The target was a toxin of the RelE/ParE family, from a type II toxin-antitoxin system in Actinomycetes. The sequence used here may cover only one domain: MTDAWTWEYNPDAEHVIAGFPPTVILEVERLADQLAILGRDAVHAGRGPLHGGGLRTLDLYGGRGFLNFIVAEHLRLVLIVRVTWMD

The site spanned strands, helices and loops, mixing acidic side chains with hydrophobic patches. The binder was an antibody Fv with a heavy chain (HC) and a light chain (LC), each numbered sequentially. It started as: VH: QVQLVQSGAEVKKPGASVKVSCKASGYDFLRFDMHWVRQAPGQGLEWMGRIKPYTGYTKYAPRLQDRVTMTRDTSTSTVYMELSSLRSEDTAVYYCARSRHNKNDLDYWGQGTTVTVSS VL: DVVMTQSPLSLPVTLGQPASISCKSSQSIVGGGGRSRLNWFQQRPGQSPRRLIYEASKRDSGVPDRFSGSGSGTDFTLKISRVEAEDVGVYYCMQHYYDIATFGQGTRLEIK

Predicted structure:
């Protein structure tokens, strides 16, 4: 079987999502699942460096918040590193 | 092909420490997490904690947090678990087990290391 | 801490008959995408544990199709449709709600 891409919170869930409403966390995880489905193509998802990679950003709920992620290609891993929620 | 080979049995006195090793082979060590699970005689399984080999970051079961330390050596693909201030109730078989990132699914287990703490 | 409660703790079963093991969590363990963060393990006498089921219902490679997992939220079940002699052992559920994992107490399956 080919190695599947996955995602995780970096450094862990407590640091990234503790204290956020459950609905925000579920949306973050829905988007993270979709980034893992994209696999290597996630290097171009969202906003970030024009050539891809680096620290990237997806909006939450039409801009009421956002998440930051990094694609670690050599690990086949999407790292969710920060969540920001305005309300 | 995946193998987790643990160090040999240990006999310790109360108050001492023990360090158990788990050497991984047959897969990319950095792409999986490593967990430690123990089982006292006649008892169930107790999760002790997890280390992420890529970063070295650890998370421990709250009950053991003050006494357990997990480390790794990426050059030898080896994880270590050290338990300090040993008590008789720490007598158990200690297992390492790997998981996929964010899955904690413990798909492969080591052979176990018996640690006996006796006065 | 999330507490996992298994029942029954001892399960004598006649060869060829079904068996059912319950695991209840003290709080929901459903994560993103609706996936349940629950695994089932089998430990045969004298052996290391072996994963049977992950994500509540997905069978591991090499696990016979007589094993099935179901449930979500707080209530989970492992079923064996027709118990065979090789199924003797202790069965554990384990939750892994993000950073911390906990096991149920175990269910000892025996042939009566």
């Amino acid at each position: 079987m080919t190695d599947a891409w996955t995602w995780e919170y970096n450094p862990d869930a407590e640091h990234v999502i503790a204290g956020f409403p459950p609905t925000v966390i579920l949306e973050v995880e829905r988007l993270a699942d979709q980034l893992a489905i994209l696999g290597r193509d996630a290097v171009h998802a969202g906003r970030g460096p024009l050539h891809g990679g680096g620290l990237r950003t997806l909006d939450l709920y039409g801009g009421r918040g956002f998440l930051n992620f990094i694609v670690a290609e050599h690990l086949r891993l999407v790292l969710i590193v920060r969540v920001t929620w305005m309300d | 092909q995946v193998q987790l080979v643990q160090s040999g049995a240990e006999v310790k006195k109360p108050g001492a420490s023990v360090k158990v090793s788990c050497k991984a082979s047959g897969y990319d060590f950095l792409r999986f997490d490593m967990h430690w699970v123990r089982q006292a005689p006649g008892q169930g399984l107790e999760w002790m904690g997890r280390i992420k080999p890529y970063t070295g970051y650890t998370k421990y079961a709250p009950r053991l947090q003050d006494r357990v330390t997990m480390t790794r050596d990426t050059s030898t693909s080896t994880v270590y678990m050290e338990l300090s201030s040993l008590r008789s109730e720490d007598t158990a078989v200690y297992y390492c087990a790997r998981s996929r990132h964010n899955k904690n699914d413990l798909d492969y287990w080591g052979q176990g290391t018996t640690v006996t703490v006796s006065s | 801490d999330v507490v996992m409660t298994q029942s029954p703790l001892s399960l004598p079963v006649t060869l060829g008959q079904p068996a059912s093991i319950s695991c209840k969590s003290s709080q929901s363990i459903v994560g993103g995408g609706g996936r349940s963060r629950l695994n089932w393990f089998q430990q045969r006498p004298g052996q290391s544990p072996r994963r049977l089921i992950y994500e509540a219902s997905k069978r591991d490679s090499g696990v016979p199709d007589r094993f099935s997992g179901s449930g979500s939220g707080t209530d989970f079940t492992l079923k064996i449709s027709r118990v065979e002699a090789e199924d003797v052992g202790v069965y554990y559920c384990m939750q892994h709600y993000y950073d911390i994992a906990t096991f149920g107490q175990g269910t000892r399956l025996e042939i009566k």

All structures and outcomes were computed, with binding judged from modelled interfaces and never measured.

At the outset, HC R31, K52 and K59 formed salt bridges with the target's acidic N-terminal stretch, while LC R35 and R37 paired with target D33 and E29. Each candidate was built on and compared with the current lead, the best design up to that point.

Predicted binding after HC D33Y improved. This CDR-H1 aspartate had sat near target E8, placing negative charges together. Tyrosine hydrogen-bonded to E8 instead, and HC K52 gained bonds to the backbone of target Y9 and P11. Trading repulsion for a hydrogen bond probably explained the gain, and the swap was kept.

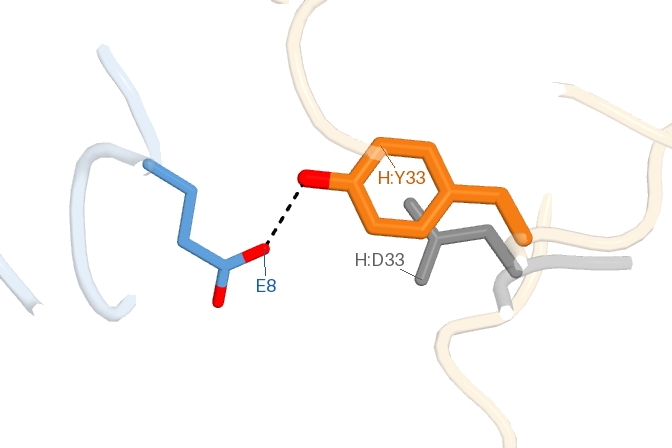
HC D33Y beside target E8, with the old side chain gray, the new one orange and the target blue. Dashes in these pictures mark polar contacts in a single prediction; a bond that most other predictions lack is treated as absent in the text.

HC Y33F + LC G32A weakened modelled binding. Phenylalanine still lay against target E8 but lacked the hydroxyl to bond with it. The alanine in CDR-L1 preserved a backbone hydrogen bond to target E29 and added packing, making the missing hydroxyl the likelier cause, though neither swap was tested alone.

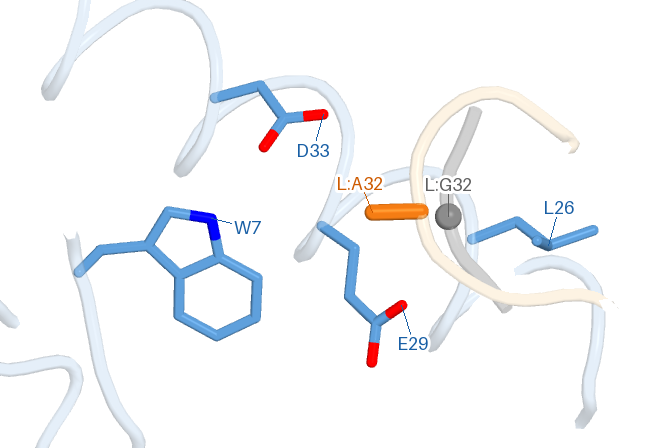
LC G32A with target W7, L26, E29 and D33.

For HC Y33L + LC Y98R + LC D99G, computed binding deteriorated relative to the current lead. Leucine only grazed target E8. In CDR-L3, arginine stayed against target A13 and I17 but lost the tyrosine's contacts with Y9 and E29. Glycine removed an acid near target D12 and E14, yet also gave up hydrogen bonds to the backbone of A13 and E14. Together, the losses apparently outweighed any charge relief.

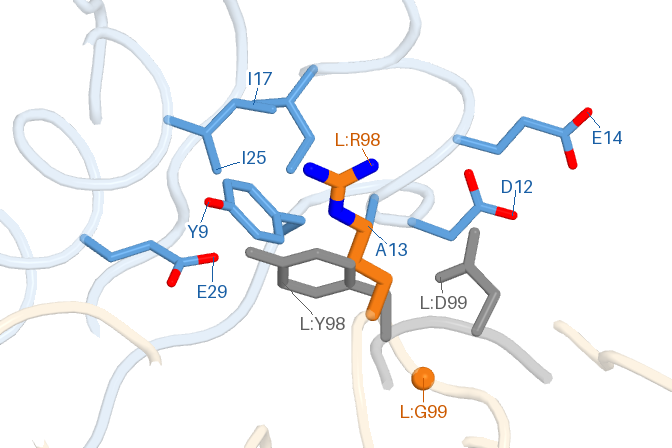
LC Y98R + LC D99G with target Y9, D12, A13, E14, I17 and E29.

In silico, HC H101R + LC Y97H + LC I100P sharply lowered the expected affinity. The CDR-H3 histidine had hydrogen-bonded to target T6 and rested on L77, while neither LC residue had a lasting contact. The new complex could not be modelled reliably, so contacts could not explain the drop.

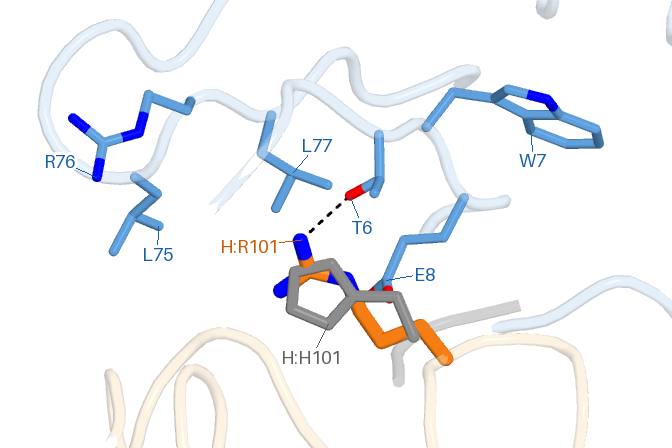
HC H101R with target T6, W7, E8 and L77.

In this binder, LC G33L did not appreciably alter predicted binding. Leucine reached from CDR-L1 to target D33, which glycine had not engaged, but a hydrophobic group probably gained little against a carboxylate. The current lead stayed.

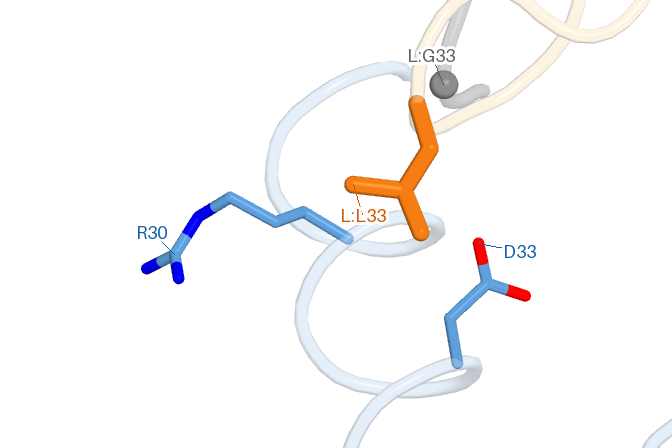
LC G33L near target R30 and D33.

The HC F32Y variant looked like neither a better nor a worse binder in the predictions. Neither ring made steady contact with the target from this CDR-H1 position, and the candidate was set aside.

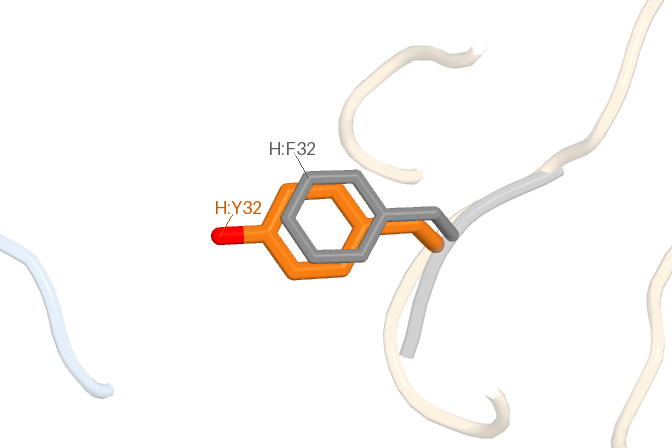
HC F32Y, with no target residue close enough to draw.

Modelled binding after HC Y54R + HC H101L deteriorated. The CDR-H2 tyrosine had hydrogen-bonded to target E8 and covered L75 and L77. Arginine formed a salt bridge with E8 but abandoned those leucines, while the new leucine at HC 101 touched E8 in place of T6 and L77. The binder shifted, and losses elsewhere included the bond from HC Y33 to E8. The new charge pair seemingly could not compensate.

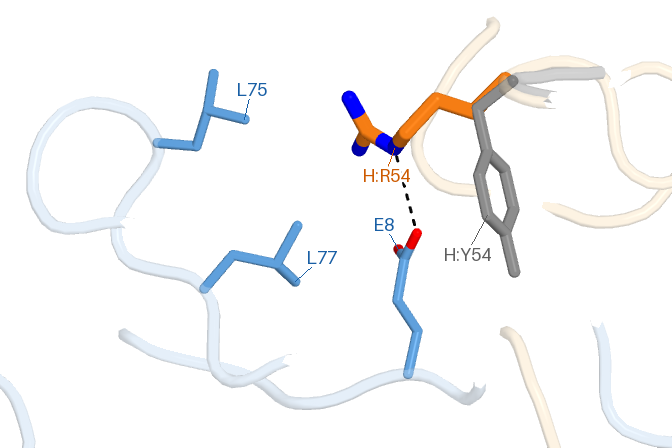
HC Y54R with target E8, L75 and L77, the old binder overlaid on the new pose.

HC K103I + LC Y98H strengthened predicted binding. The smaller histidine retained the tyrosine's packing against target A13 and I17 and its hydrogen bond to E29, though it no longer reached Y9. Neither residue at HC 103, in CDR-H3, consistently touched the target at this stage. The contacts left the gain unexplained, and both swaps joined the current lead.

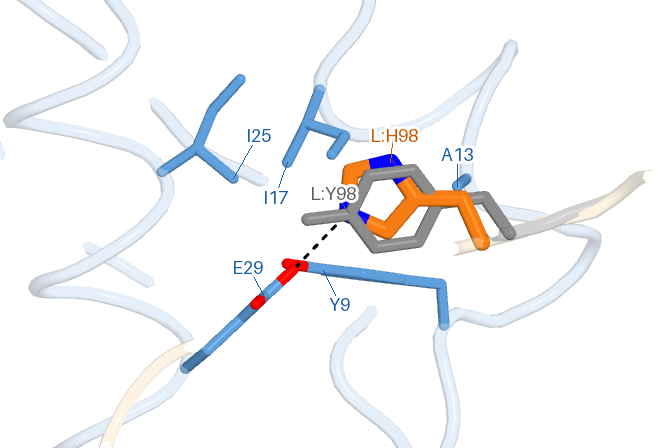
LC Y98H among target Y9, A13, I17, I25 and E29.

With LC I29L + LC G33L, computed binding stayed about level with the current lead. LC 29 remained out of contact, and leucine at LC 33 turned a glancing touch on target D33 into packing, again without evident benefit. Neither swap was kept.

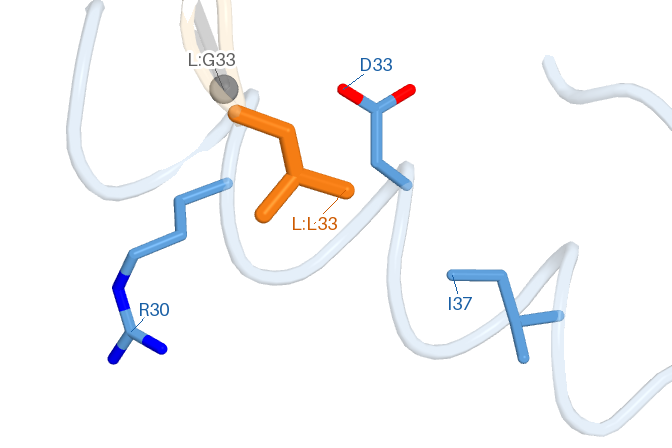
LC G33L near target R30, D33 and I37.

HC N104I + LC G32L + LC H98Y was predicted to lower affinity greatly. The restored tyrosine lay against target A13 and I17, but this time made no hydrogen bond to E29. Leucine at LC 32 kept the backbone bond to E29 and added packing, while HC 104 made no steady contact either way. The lost bond may have mattered, but hardly explained so large a fall.

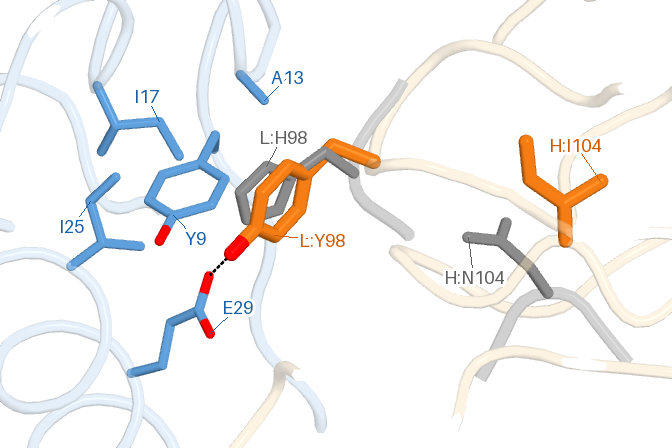
LC H98Y + HC N104I with target Y9, A13, I17 and E29.

HC F32Y + LC S36N + LC A101R boosted modelled binding. The phenylalanine had by now been resting on target T2, and tyrosine instead packed against and hydrogen-bonded to D3. HC R31 and Y54 gained bonds to target H74, although HC Y54 let go of E8 and L77. Neither LC position engaged the target directly. Since HC F32Y alone had been neutral in an earlier lead, the gain may have depended on its companions or the changed background. All three swaps were carried forward.

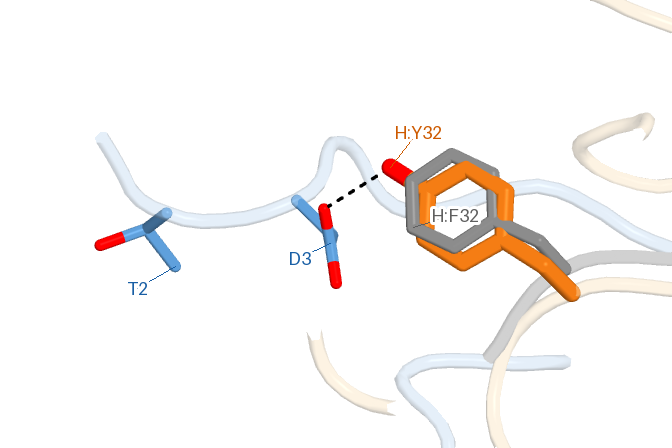
HC F32Y beside target T2 and D3.

The HC Y54R + LC G32L + LC R35K variant looked like a far worse binder than the current lead in the predictions. Arginine at HC 54 held on to target L75 but lost H74. Leucine met target L26 while losing the backbone bond to E29, and the shorter lysine only brushed target D33, where arginine had made a salt bridge. Loosening both chains' grip at once was a plausible cause.

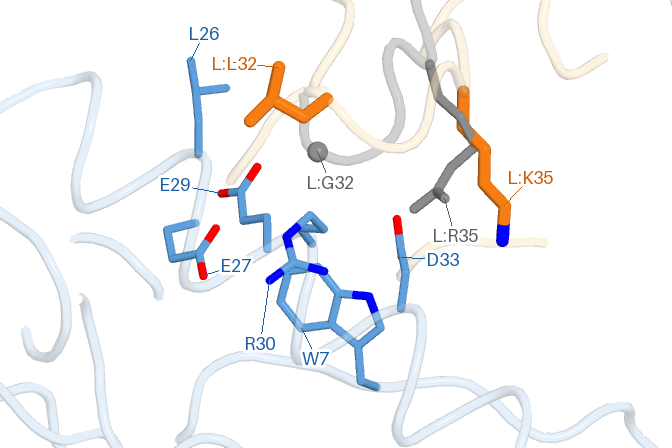
LC G32L + LC R35K with target L26, E29 and D33.

Predicted binding after LC V30M remained comparable. Valine and methionine both merely skimmed target L26, suggesting little role for this CDR-L1 side chain. Elsewhere, HC Y54 switched its hydrogen bond from target H74 to E8. The swap was not adopted.

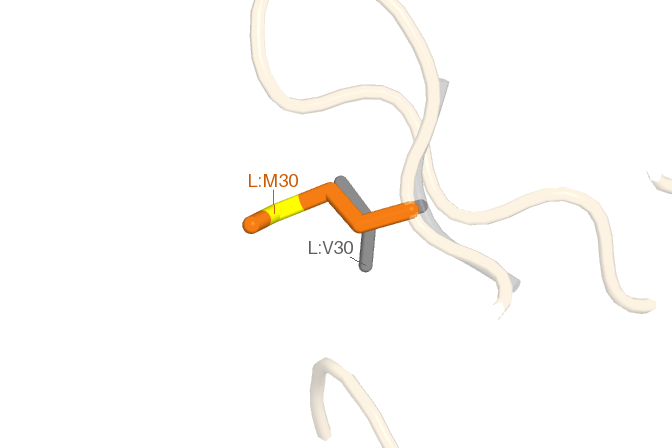
LC V30M, with no target residue near enough to show.

HC R31K + HC K52Q + HC Y54F weakened computed binding. Lysine preserved the salt bridge to target D3 but lost the bond to the H74 backbone. Neutral glutamine gave up both the salt bridge to target E8 and the bond to the P11 backbone. Phenylalanine still covered target H74 and L75 but could not hydrogen-bond. Each swap removed polar contacts, so the cost may have been shared.

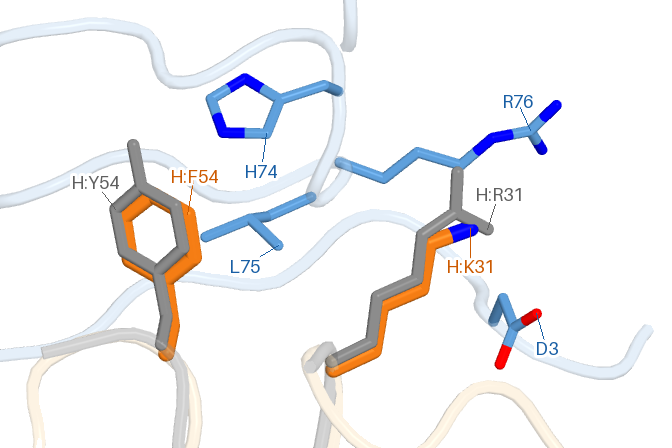
HC R31K + HC Y54F with target D3, H74, L75 and R76.

For HC Y33F + HC Y57L + LC G32D, predicted binding fell far below that of the current lead. Phenylalanine lost the hydrogen bond to target E8, and leucine lost the CDR-H2 tyrosine's hold on P11 and D12. Aspartate no longer made the backbone bond to target E29, perhaps because the acids repelled each other. The binder moved, and HC H101 lost its contacts too.

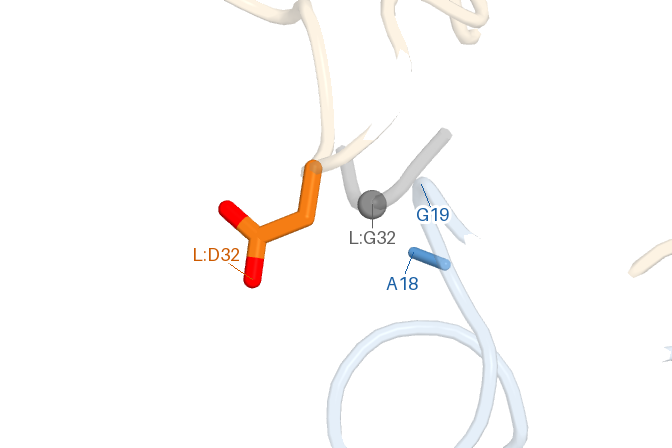
LC G32D with target A18 and G19, the old binder overlaid on the new pose.

The best design overall carried HC F32Y + HC D33Y + HC K103I + LC S36N + LC Y98H + LC A101R and was predicted to bind far better than the start. Its sequence was: VH: QVQLVQSGAEVKKPGASVKVSCKASGYDFLRYYMHWVRQAPGQGLEWMGRIKPYTGYTKYAPRLQDRVTMTRDTSTSTVYMELSSLRSEDTAVYYCARSRHNINDLDYWGQGTTVTVSS VL: DVVMTQSPLSLPVTLGQPASISCKSSQSIVGGGGRNRLNWFQQRPGQSPRRLIYEASKRDSGVPDRFSGSGSGTDFTLKISRVEAEDVGVYYCMQHYHDIRTFGQGTRLEIK

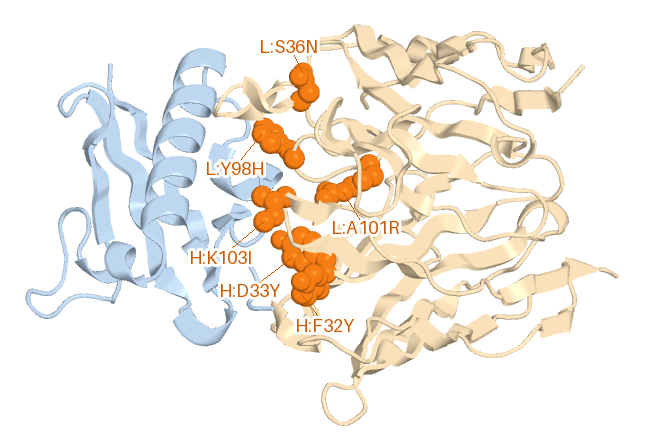
The final complex, with the target pale blue, the binder pale orange and side chains that differ from the start as orange spheres.

The predictions favored a binder that met this target's acids with hydrogen-bond donors and positive charges. The clearest case was tyrosine in place of aspartate at HC 33, facing target E8. Around it, HC R31 and Y32 engaged target D3, HC K52 paired with E8, HC K59 with D12 and E14, and LC R35 with D33. Rings that could both pack and hydrogen-bond carried much of the rest: HC Y54 at target H74 and L75, HC Y57 at P11 and D12, HC H101 at T6, E8 and L77, and LC H98 at A13, I17 and E29. HC R100, HC N102 and LC D99 held the target's backbone, and HC I103 ended up against target T6.

The predictions disfavored candidates that stripped hydroxyls from the contacting tyrosines, put arginine in place of interface rings, or replaced the glycine at LC 32, though all that evidence came from combined swaps. Extra hydrophobic bulk at LC 30 or LC 33 brought no predicted gain.